# Side-chain swaps in a minibinder against a SET domain-containing protein

The target is a SET domain-containing protein from Hyphomicrobiales.

Target sequence: MMLVPTYLDKSAIHGIGIFASDFIPKGTRVWQFTPDFDQVFPDAALASLPAVQRDPILFYGYIEPGIDGIVLCCDNARHFNFSEDPNCGSGDHVLLGYISTFALRDIAAGEEMTYAVEEDADADRKLGLG

Starting minibinder: MTNLEQLRAARSLADAQRLLVRILRKYRGAENFAIWYLRDAESVDDVVAAYRDIVRKFGDPEDPDDPPILPGELQ

Modelled complex:
């Protein structure tokens, strides 16, 4: 779930983006995976859904390493756009028990919050290619 | 070369799959759709068909005036 106030607006990157309502200092934990609120959809569950129900989960969800399926954020966090110069990321907290997102630098009020584009090696794992 | 030309020129199914994911990974929703449909891909032609369907549904990553986007009415 988001841990700071945010709002949705038109993104300069693409589609809808998530924006900081207030100033966020560098190092702030802005998001954390929250069991029972952020939903996990295994592949078998997705395969059993009609397209009208599955497609929003595929579009808004994300693929978590070690999970065979999609994680759907319950709130505004589903609108994080990727950027090659992100202001949010895992920082030094990669080994936390639940995945968390941190401000990598100071974030101004009204600034779009963005996450890192994943690397090519992660694509192979997502595709089951090695 | 265009994305479509590069996909058709891929030397293997796996190379075509990797290329499609690389093209779409900055467009979160389009990447997830690609990964979902590519799980059962049997040929380079299946990957090309998936790319065409994603461009039609989400927009064209090669057109700066039509980048892949989510319809705003869903949120």
């Amino acid at each position: 779930m988001m841990l700071v106030p945010t709002y949705l607006d038109k993104s300069a990157i693409h589609g809808i983006g998530i924006f900081a309502s207030d100033f966020i200092p560098k190092g702030t934990r802005v998001w954390q995976f929250t069991p029972d609120f952020d939903q996990v959809f295994p592949d078998a569950a997705l395969a059993s859904l009609p397209a009208v129900q599955r497609d929003p989960i595929l579009f808004y969800g994300y693929i978590e390493p070690g999970i065979d399926g999609i994680v759907l954020c319950c709130d505004n966090a589903r609108h994080f756009n990727f950027s090659e110069d992100p202001n949010c990321g895992s920082g030094d907290h990669v080994l936390l028990g639940y995945i968390s997102t941190f401000a990598l630098r100071d974030i101004a009020a009204g600034e779009e919050m963005t996450y890192a584009v994943e690397e090519d090696a992660d694509a192979d794992r997502k595709l089951g290619l090695g | 070369m265009t994305n479509l030309e590069q996909l058709r020129a891929a030397r293997s199914l796996a190379d075509a799959q990797r290329l499609l994911v690389r093209i779409l990974r900055k467009y979160r929703g389009a990447e997830n759709f690609a990964i979902w449909y590519l799980r059962d891909a049997e040929s380079v032609d299946d990957v090309v068909a998936a790319y065409r369907d994603i461009v039609r549904k989400f927009g064209d990553p090669e057109d700066p005036d039509d980048p892949p986007i989510l319809p705003g009415e869903l949120q």

All structures and binding effects described here are computed predictions, not measurements.

## Helices 2 and 3 and the target's C-terminal stretch

Round 1 changes glutamate 31 to tyrosine in binder helix 3. The glutamate forms a salt bridge with target Lys126 but also sits near the like charge of target Glu118. The binder bearing this swap is predicted to outperform the starting design and becomes the running best.

Tyr31 lies against target Phe82 and Glu118 and hydrogen bonds to the latter. Replacing a repulsion with a hydrogen bond and aromatic packing probably outweighs the lost salt bridge.

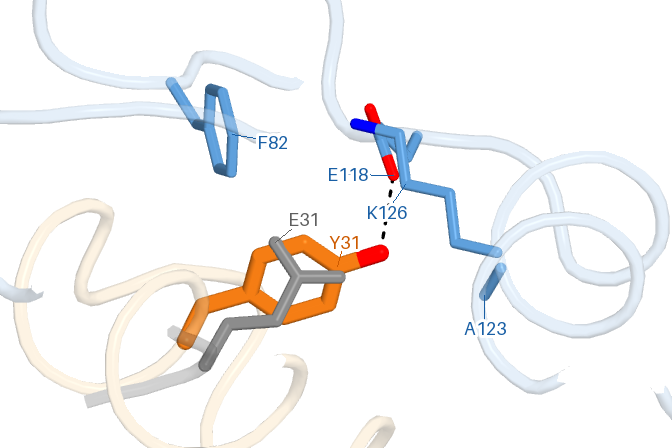
Glutamate 31 to tyrosine, with the old side chain in gray, the new one in orange, and target Phe82, Glu118, Ala123 and Lys126 in blue. The close-ups each come from a single predicted structure, whose polar contacts are dashed; only those that persist from model to model count as bonds in the text.

Round 2 changes glutamine 17 to histidine in helix 2, where the glutamine rests on target Leu129. Predicted affinity is compromised, so Gln17 stays. The histidine reaches target Leu127 as well as Leu129, but binder Arg18 loses Leu129 and binder Tyr31 loses target Phe82. The ring may gain its extra contact at the expense of better ones.

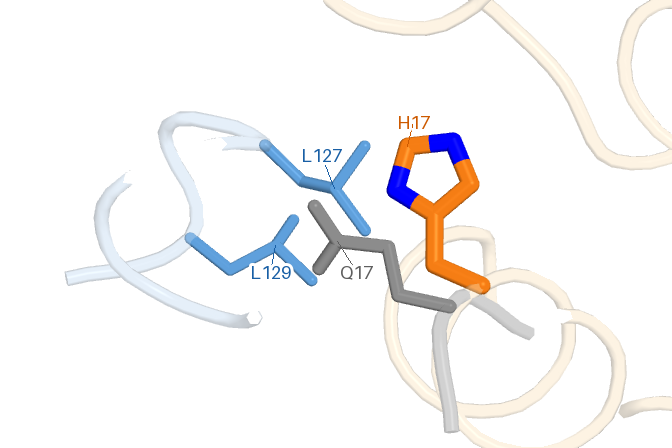
Glutamine 17 to histidine, beside target Leu127 and Leu129.

Round 3 changes arginine 39 to phenylalanine in helix 3. The arginine pairs with target Asp43 and touches Ile63. In the prediction, the swap seems to leave complex formation about as favorable as in the running best, and it is not kept.

Phe39 only grazes target Lys126 and Leu127, while binder Leu70 and Leu74 pick up contacts elsewhere. Either the salt bridge contributes little or those gains offset its loss.

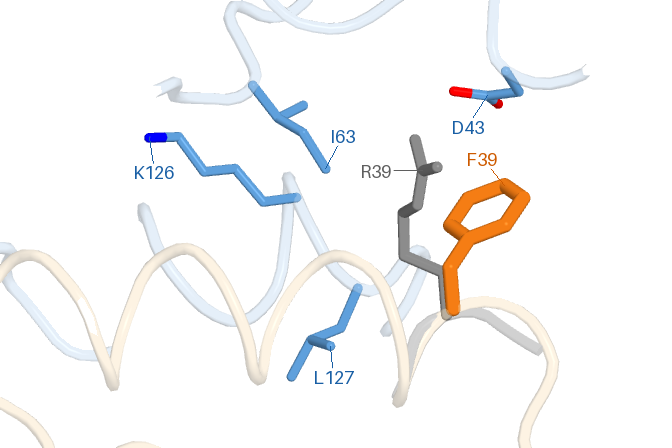
Arginine 39 to phenylalanine, with target Asp43, Ile63, Lys126 and Leu127.

Round 4 combines asparagine 32 to tyrosine, arginine 39 to leucine and phenylalanine 58 to tyrosine. Binder Asn32 hydrogen bonds to the backbone of target Gly61 and touches Tyr62. Binder Arg39 meets target Asp43 and Ile63, and Phe58, in helix 4, rests on target Phe59. This binder is predicted to underperform the running best by a wide margin and is dropped.

No reliable bound arrangement emerges, so contacts cannot explain the loss, and no single swap can be blamed.

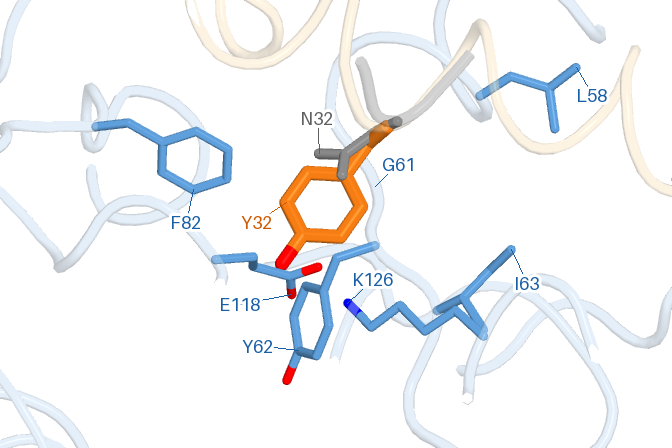
Asparagine 32 to tyrosine, laid onto the earlier design's pose near target Gly61, Tyr62 and Ile63.

Round 5 changes leucine 38 to phenylalanine at a helix 3 position that touches target Leu127. Modelling suggests that this hinders recognition of the target, so Leu38 stays. Phe38 finds no stable partner, and binder Tyr31 and Asn32 lose their packing against target Phe82 and Tyr62, respectively. The larger, flatter side chain may shift how the helix sits.

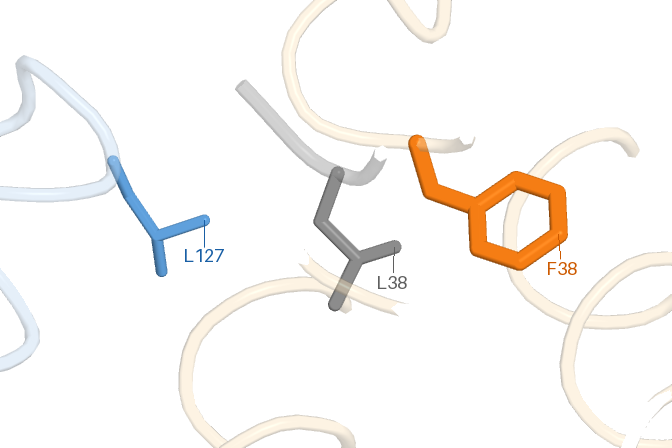
Leucine 38 to phenylalanine, beside target Leu127.

## The middle of helix 3

Round 6 changes phenylalanine 33 to arginine, replacing a ring that lies against target Asp55 and Leu58. Predicted affinity goes down, and Phe33 is retained.

Arg33 forms a salt bridge with Asp55 but no longer covers Leu58, and binder Arg22 and Arg25 lose their salt bridges to target Asp120. A new charge pair apparently does not make up for the lost hydrophobic packing and the disturbance along helix 2.

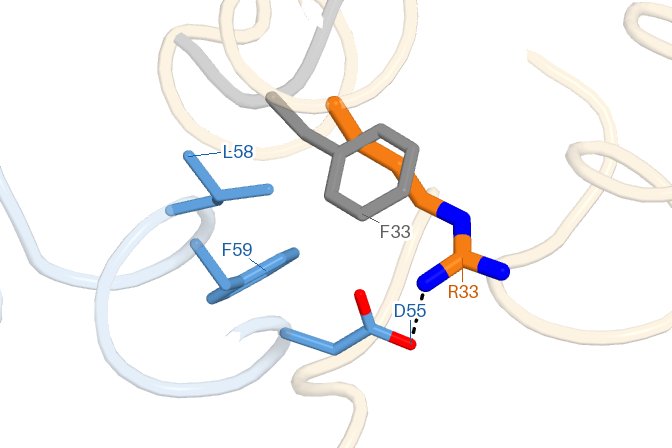
Phenylalanine 33 to arginine, with target Asp55, Leu58 and Phe59.

Round 7 changes asparagine 32 to aspartate. The asparagine contacts target Gly61 and Tyr62, with a hydrogen bond to the glycine's backbone. The binder bearing aspartate is predicted to perform like the running best, which keeps Asn32.

Asp32 still touches Tyr62 but trades the hydrogen bond for a salt bridge to target Lys126. The two side chains are similar in size, and their polar interactions may be of similar value.

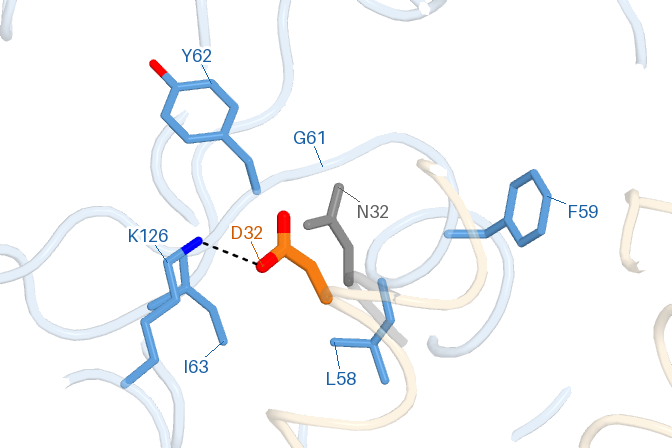
Asparagine 32 to aspartate, near target Gly61, Tyr62 and Lys126.

Round 8 changes isoleucine 35 to alanine, shortening a side chain that touches target Ile63 and Leu127. Predicted affinity is severely compromised, and Ile35 stays. The variant cannot be placed on the target with any certainty. Isoleucine probably supplies a hydrophobic link between two separate stretches of the target chain, which a methyl group cannot span.

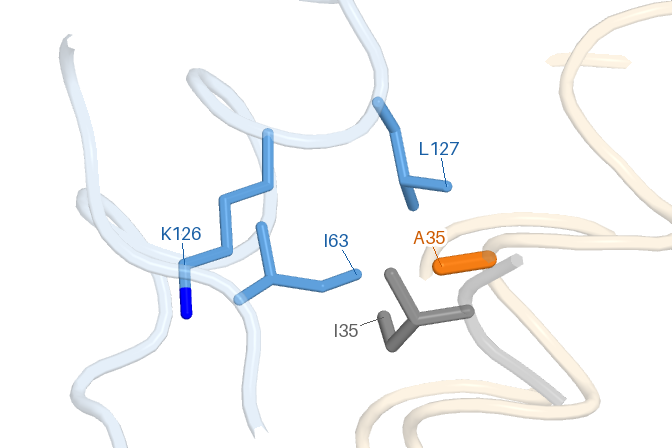
Isoleucine 35 to alanine, with target Ile63, Lys126 and Leu127.

## The face of helix 2

Round 9 changes valine 21 to phenylalanine, where the valine contacts target Leu127. Relative to the running best, the swap is predicted to disfavor complex formation, and it is set aside. Phe21 touches target Ala123 and Leu127, but binder Ile35 and Leu38 both lose Leu127. The bulky ring seems to crowd its neighbours away from a shared partner.

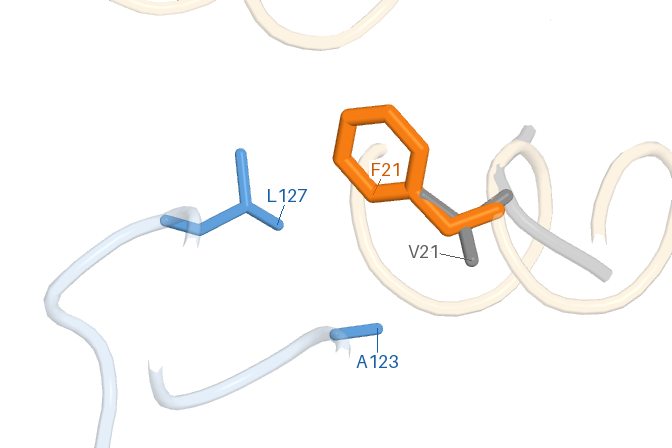
Valine 21 to phenylalanine, beside target Ala123 and Leu127.

Round 10 changes arginine 18 to leucine. The arginine forms a salt bridge with target Asp124 and leans on Leu129. The binder with leucine is expected to underperform the running best, so Arg18 stays.

Leu18 touches both target residues but has no charge to offer, and binder Arg25 also loses its salt bridge to target Asp120. This acidic stretch probably prefers a positive partner to packing alone.

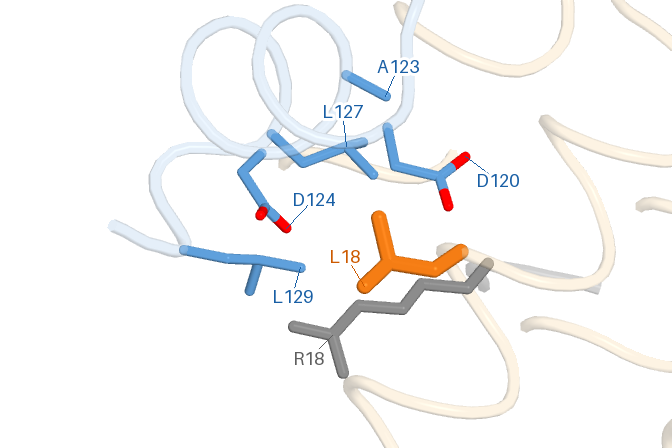
Arginine 18 to leucine, near target Asp120, Asp124 and Leu129.

## Around target Leu58, Phe59 and Ile63

Round 11 changes glycine 29 to tryptophan early in helix 3, where the glycine only brushes target Leu58 and Phe59. Modelling suggests that the swap hinders recognition, and Gly29 remains.

Trp29 does settle against Phe59. However, binder Arg22 and Arg25 lose their salt bridges to target Asp120, and binder Lys26 loses its backbone hydrogen bond to target His14. Making room for so large a ring may displace the binder.

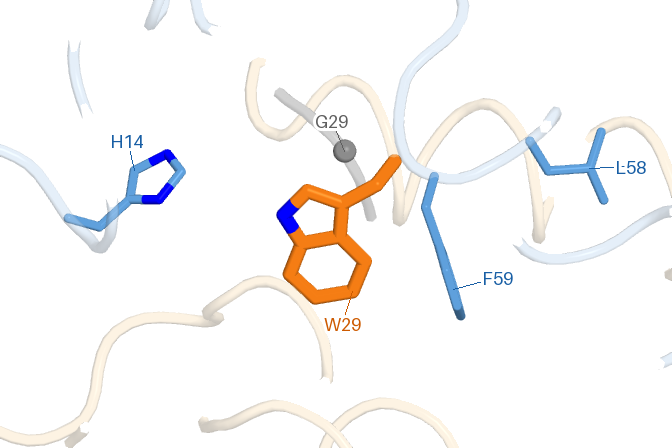
Glycine 29 to tryptophan, with target His14, Leu58 and Phe59.

Round 12 changes tryptophan 36 to alanine in helix 3. The tryptophan hydrogen bonds to target Asp43 and contacts Leu46, Ala47, Arg54, Leu58, Ile63 and Ile70. Under this swap, predicted affinity goes up, and the variant becomes the running best.

Ala36 touches only Leu58, but binder Phe33 gains a backbone-to-backbone hydrogen bond with that residue. Binder Ile35 also reaches target Ala123, and binder Leu70 reaches target Pro56. For all its contacts, the tryptophan may have kept the helix from seating closely.

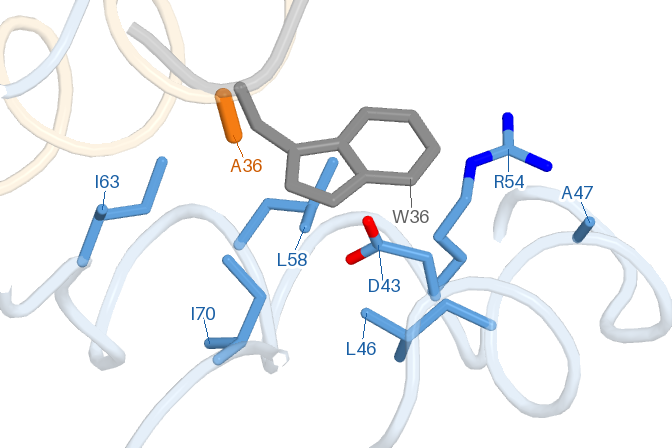
Tryptophan 36 to alanine, with target Asp43, Leu46, Ala47, Arg54, Leu58, Ile63 and Ile70.

Round 13 combines lysine 26 to proline, alanine 30 to leucine and lysine 57 to glutamate. In the binder, loop residue Lys26 hydrogen bonds through its backbone to target His14, Ala30 grazes target Phe59, and Lys57 in helix 4 pairs with target Asp55. The binder bearing these swaps is predicted to fall far below the running best, and none is kept.

Leu30 gains packing against Phe59, but Pro26 loses the hydrogen bond and Glu57 has no lasting contact. Proline's constrained backbone and a negative charge near Asp55 are both plausible causes, which this round cannot separate.

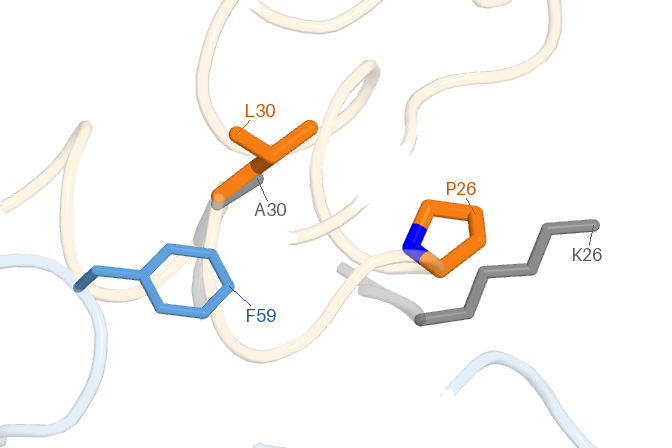
Lysine 26 to proline and alanine 30 to leucine, with target Phe59.

Round 14 combines valine 21 to isoleucine, lysine 26 to histidine and leucine 70 to phenylalanine. Binder Val21 touches target Leu127, the Lys26 backbone bonds to target His14, and loop residue Leu70 lies on target Pro56, Phe59 and Tyr60. Predicted affinity is improved, and all three swaps enter the running best.

His26 keeps the backbone bond and adds a hydrogen bond to target Glu84. Phe70 covers the same patch as the leucine, while Ile21 makes only glancing contact. The added bond and an aromatic ring on a ring-rich surface could both help, but neither is tested alone.

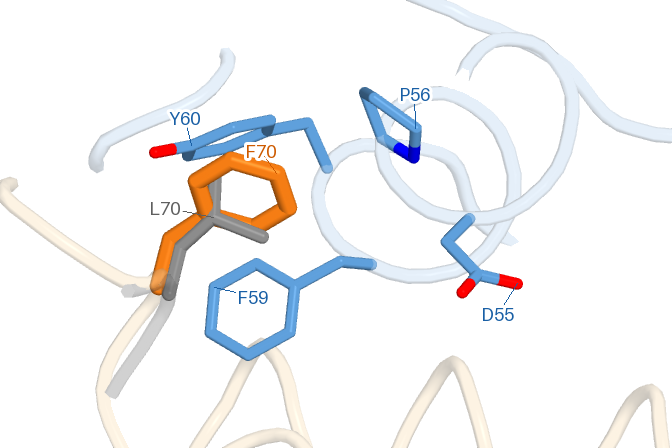
Leucine 70 to phenylalanine, with target Asp55, Pro56, Phe59 and Tyr60.

Round 15 changes isoleucine 35 to lysine. The isoleucine now sits against target Ile63, Lys126 and Leu127. Relative to the running best, the swap is predicted to strongly disfavor complex formation, so Ile35 stays.

The modelling yields no dependable complex. Lysine would put a charge in a largely hydrophobic site, next to the positive Lys126. Together with the alanine result, this suggests that the position needs both bulk and nonpolar character.

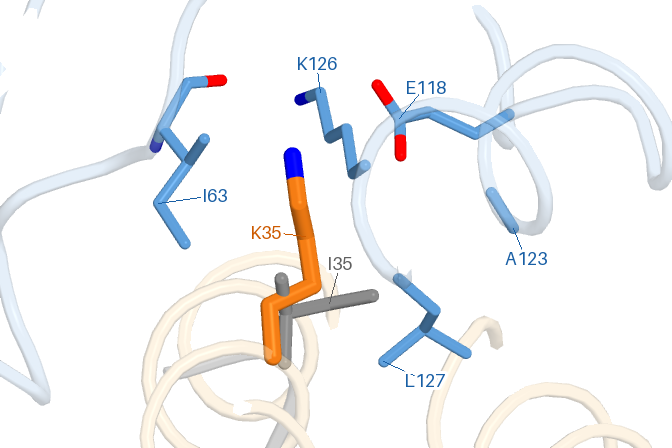
Isoleucine 35 to lysine, laid onto the earlier design's pose near target Ile63, Lys126 and Leu127.

Round 16 changes phenylalanine 58 to tyrosine on its own, at the contact between helix 4 and target Phe59. The binder with tyrosine is predicted to underperform the running best by a large margin, and Phe58 is retained.

Tyr58 still meets Phe59, while binder Lys57 and Leu74 lose packing against target Asp55 and Ile16, respectively. These modest changes do not explain so large a drop. Perhaps the added hydroxyl is poorly accommodated.

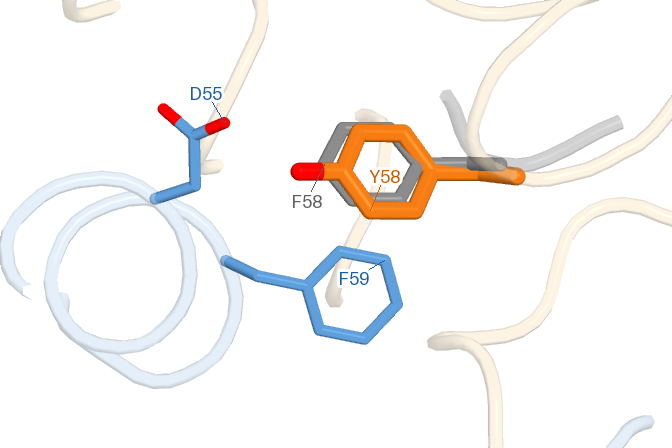
Phenylalanine 58 to tyrosine, beside target Asp55 and Phe59.

## The binder's loops and the surface near target Asp55

Round 17 combines histidine 26 to lysine, phenylalanine 58 to tyrosine and glutamate 73 to leucine. Binder His26 bonds to target His14 and Glu84, Phe58 rests on target Phe59, and Glu73 touches target Ile16 and hydrogen bonds to Tyr60. Modelling suggests that the combination greatly hinders recognition, and it is dropped.

There is no trustworthy bound structure to inspect. Tyr58 alone already brings a large predicted loss, so the effects of the other two swaps remain unknown.

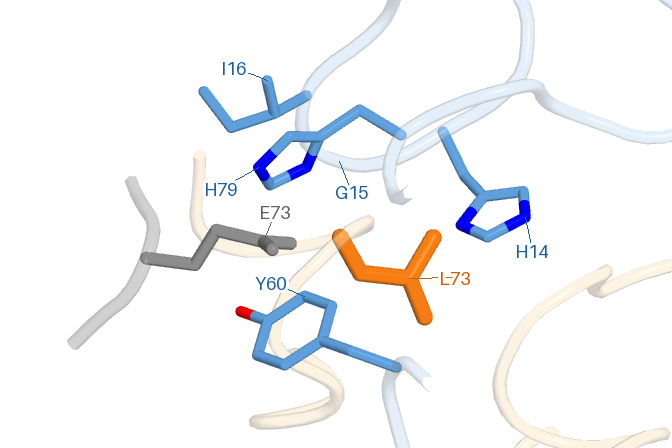
Glutamate 73 to leucine, laid onto the earlier design's pose near target Ile16, Tyr60 and His79.

Round 18 changes phenylalanine 33 to tyrosine. The phenylalanine now contacts target Asp55, Leu58 and Phe59, and its backbone bonds to that of Leu58. Predicted affinity holds roughly steady, and the running best keeps Phe33.

Tyr33 loses Phe59 but preserves the other contacts. Unlike arginine, it retains a ring against Leu58, which is probably what matters here. The same added hydroxyl thus appears tolerable at position 33 and costly at position 58.

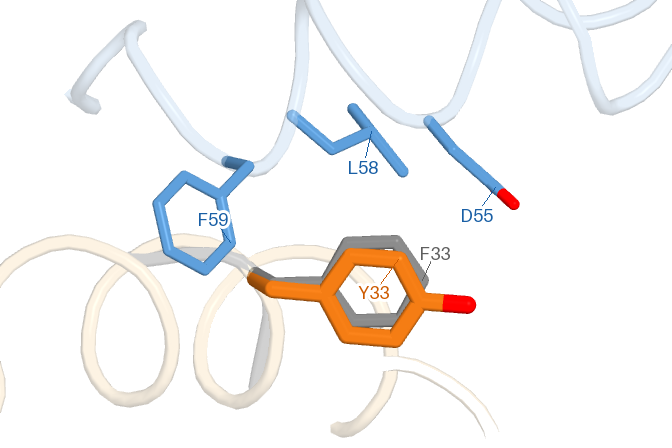
Phenylalanine 33 to tyrosine, with target Asp55, Leu58 and Phe59.

Round 19 combines lysine 57 to leucine, isoleucine 69 to leucine and leucine 74 to valine. Binder Lys57 forms a salt bridge with target Asp55. In the binder's C-terminal loop, Ile69 skims target His14, Gly15 and Phe59, and Leu74 rests on target Gly15 and Ile16. The binder bearing these swaps is predicted to underperform the running best and is not kept.

Leu69 settles against His14 and Gly15, but Leu57 hardly reaches Asp55 and Val74 only brushes target Lys10. The lost salt bridge, the shorter side chain at 74, or both may outweigh the new packing.

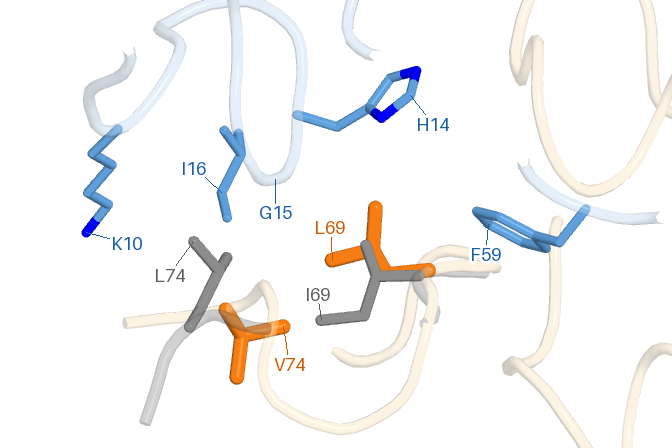
Isoleucine 69 to leucine and leucine 74 to valine, near target Lys10, His14, Gly15 and Ile16.

## The whole interface

The best design overall comes from round 14. It differs from the start by Ile21, His26, Tyr31, Ala36 and Phe70, and it is predicted to bind far better, with a confidently modelled interface.

Final sequence: MTNLEQLRAARSLADAQRLLIRILRHYRGAYNFAIAYLRDAESVDDVVAAYRDIVRKFGDPEDPDDPPIFPGELQ

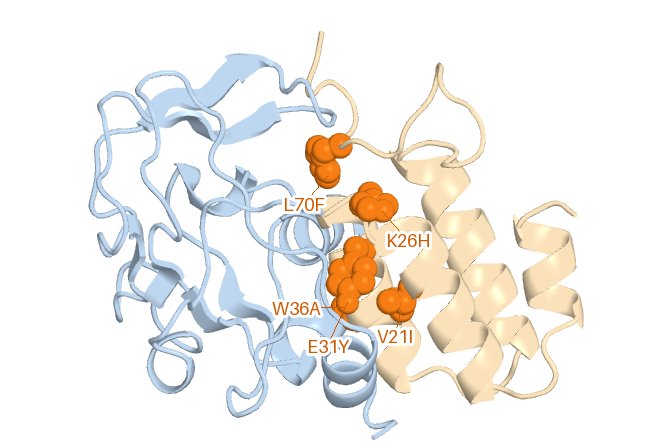
The whole final complex, with the target in pale blue, the binder in pale orange and the side chains that differ from the start as orange spheres.

The predictions favor a binder centred on helix 3, with a branched hydrophobic side chain at 35 against target Ile63 and Leu127, tyrosine at 31 against target Phe82 and Glu118, and a small residue at 36. Position 33 suits an aromatic ring, and position 32 accepts asparagine or aspartate. The salt bridge from position 39 appears dispensable.

Around this centre, they favor phenylalanine at binder position 58 against target Phe59, and arginine at 18 opposite target Asp124. Binder His26, Lys57, Phe70 and Leu74 also look useful, although their support comes only from combined swaps.

They disfavor alanine or lysine at 35, tyrosine at 58, arginine at 33, and the rings tried at 17, 21, 29 and 38. Several of these make a new local contact while others disappear, so the predictions favor side chains that fit their own site and leave the rest of the interface seated.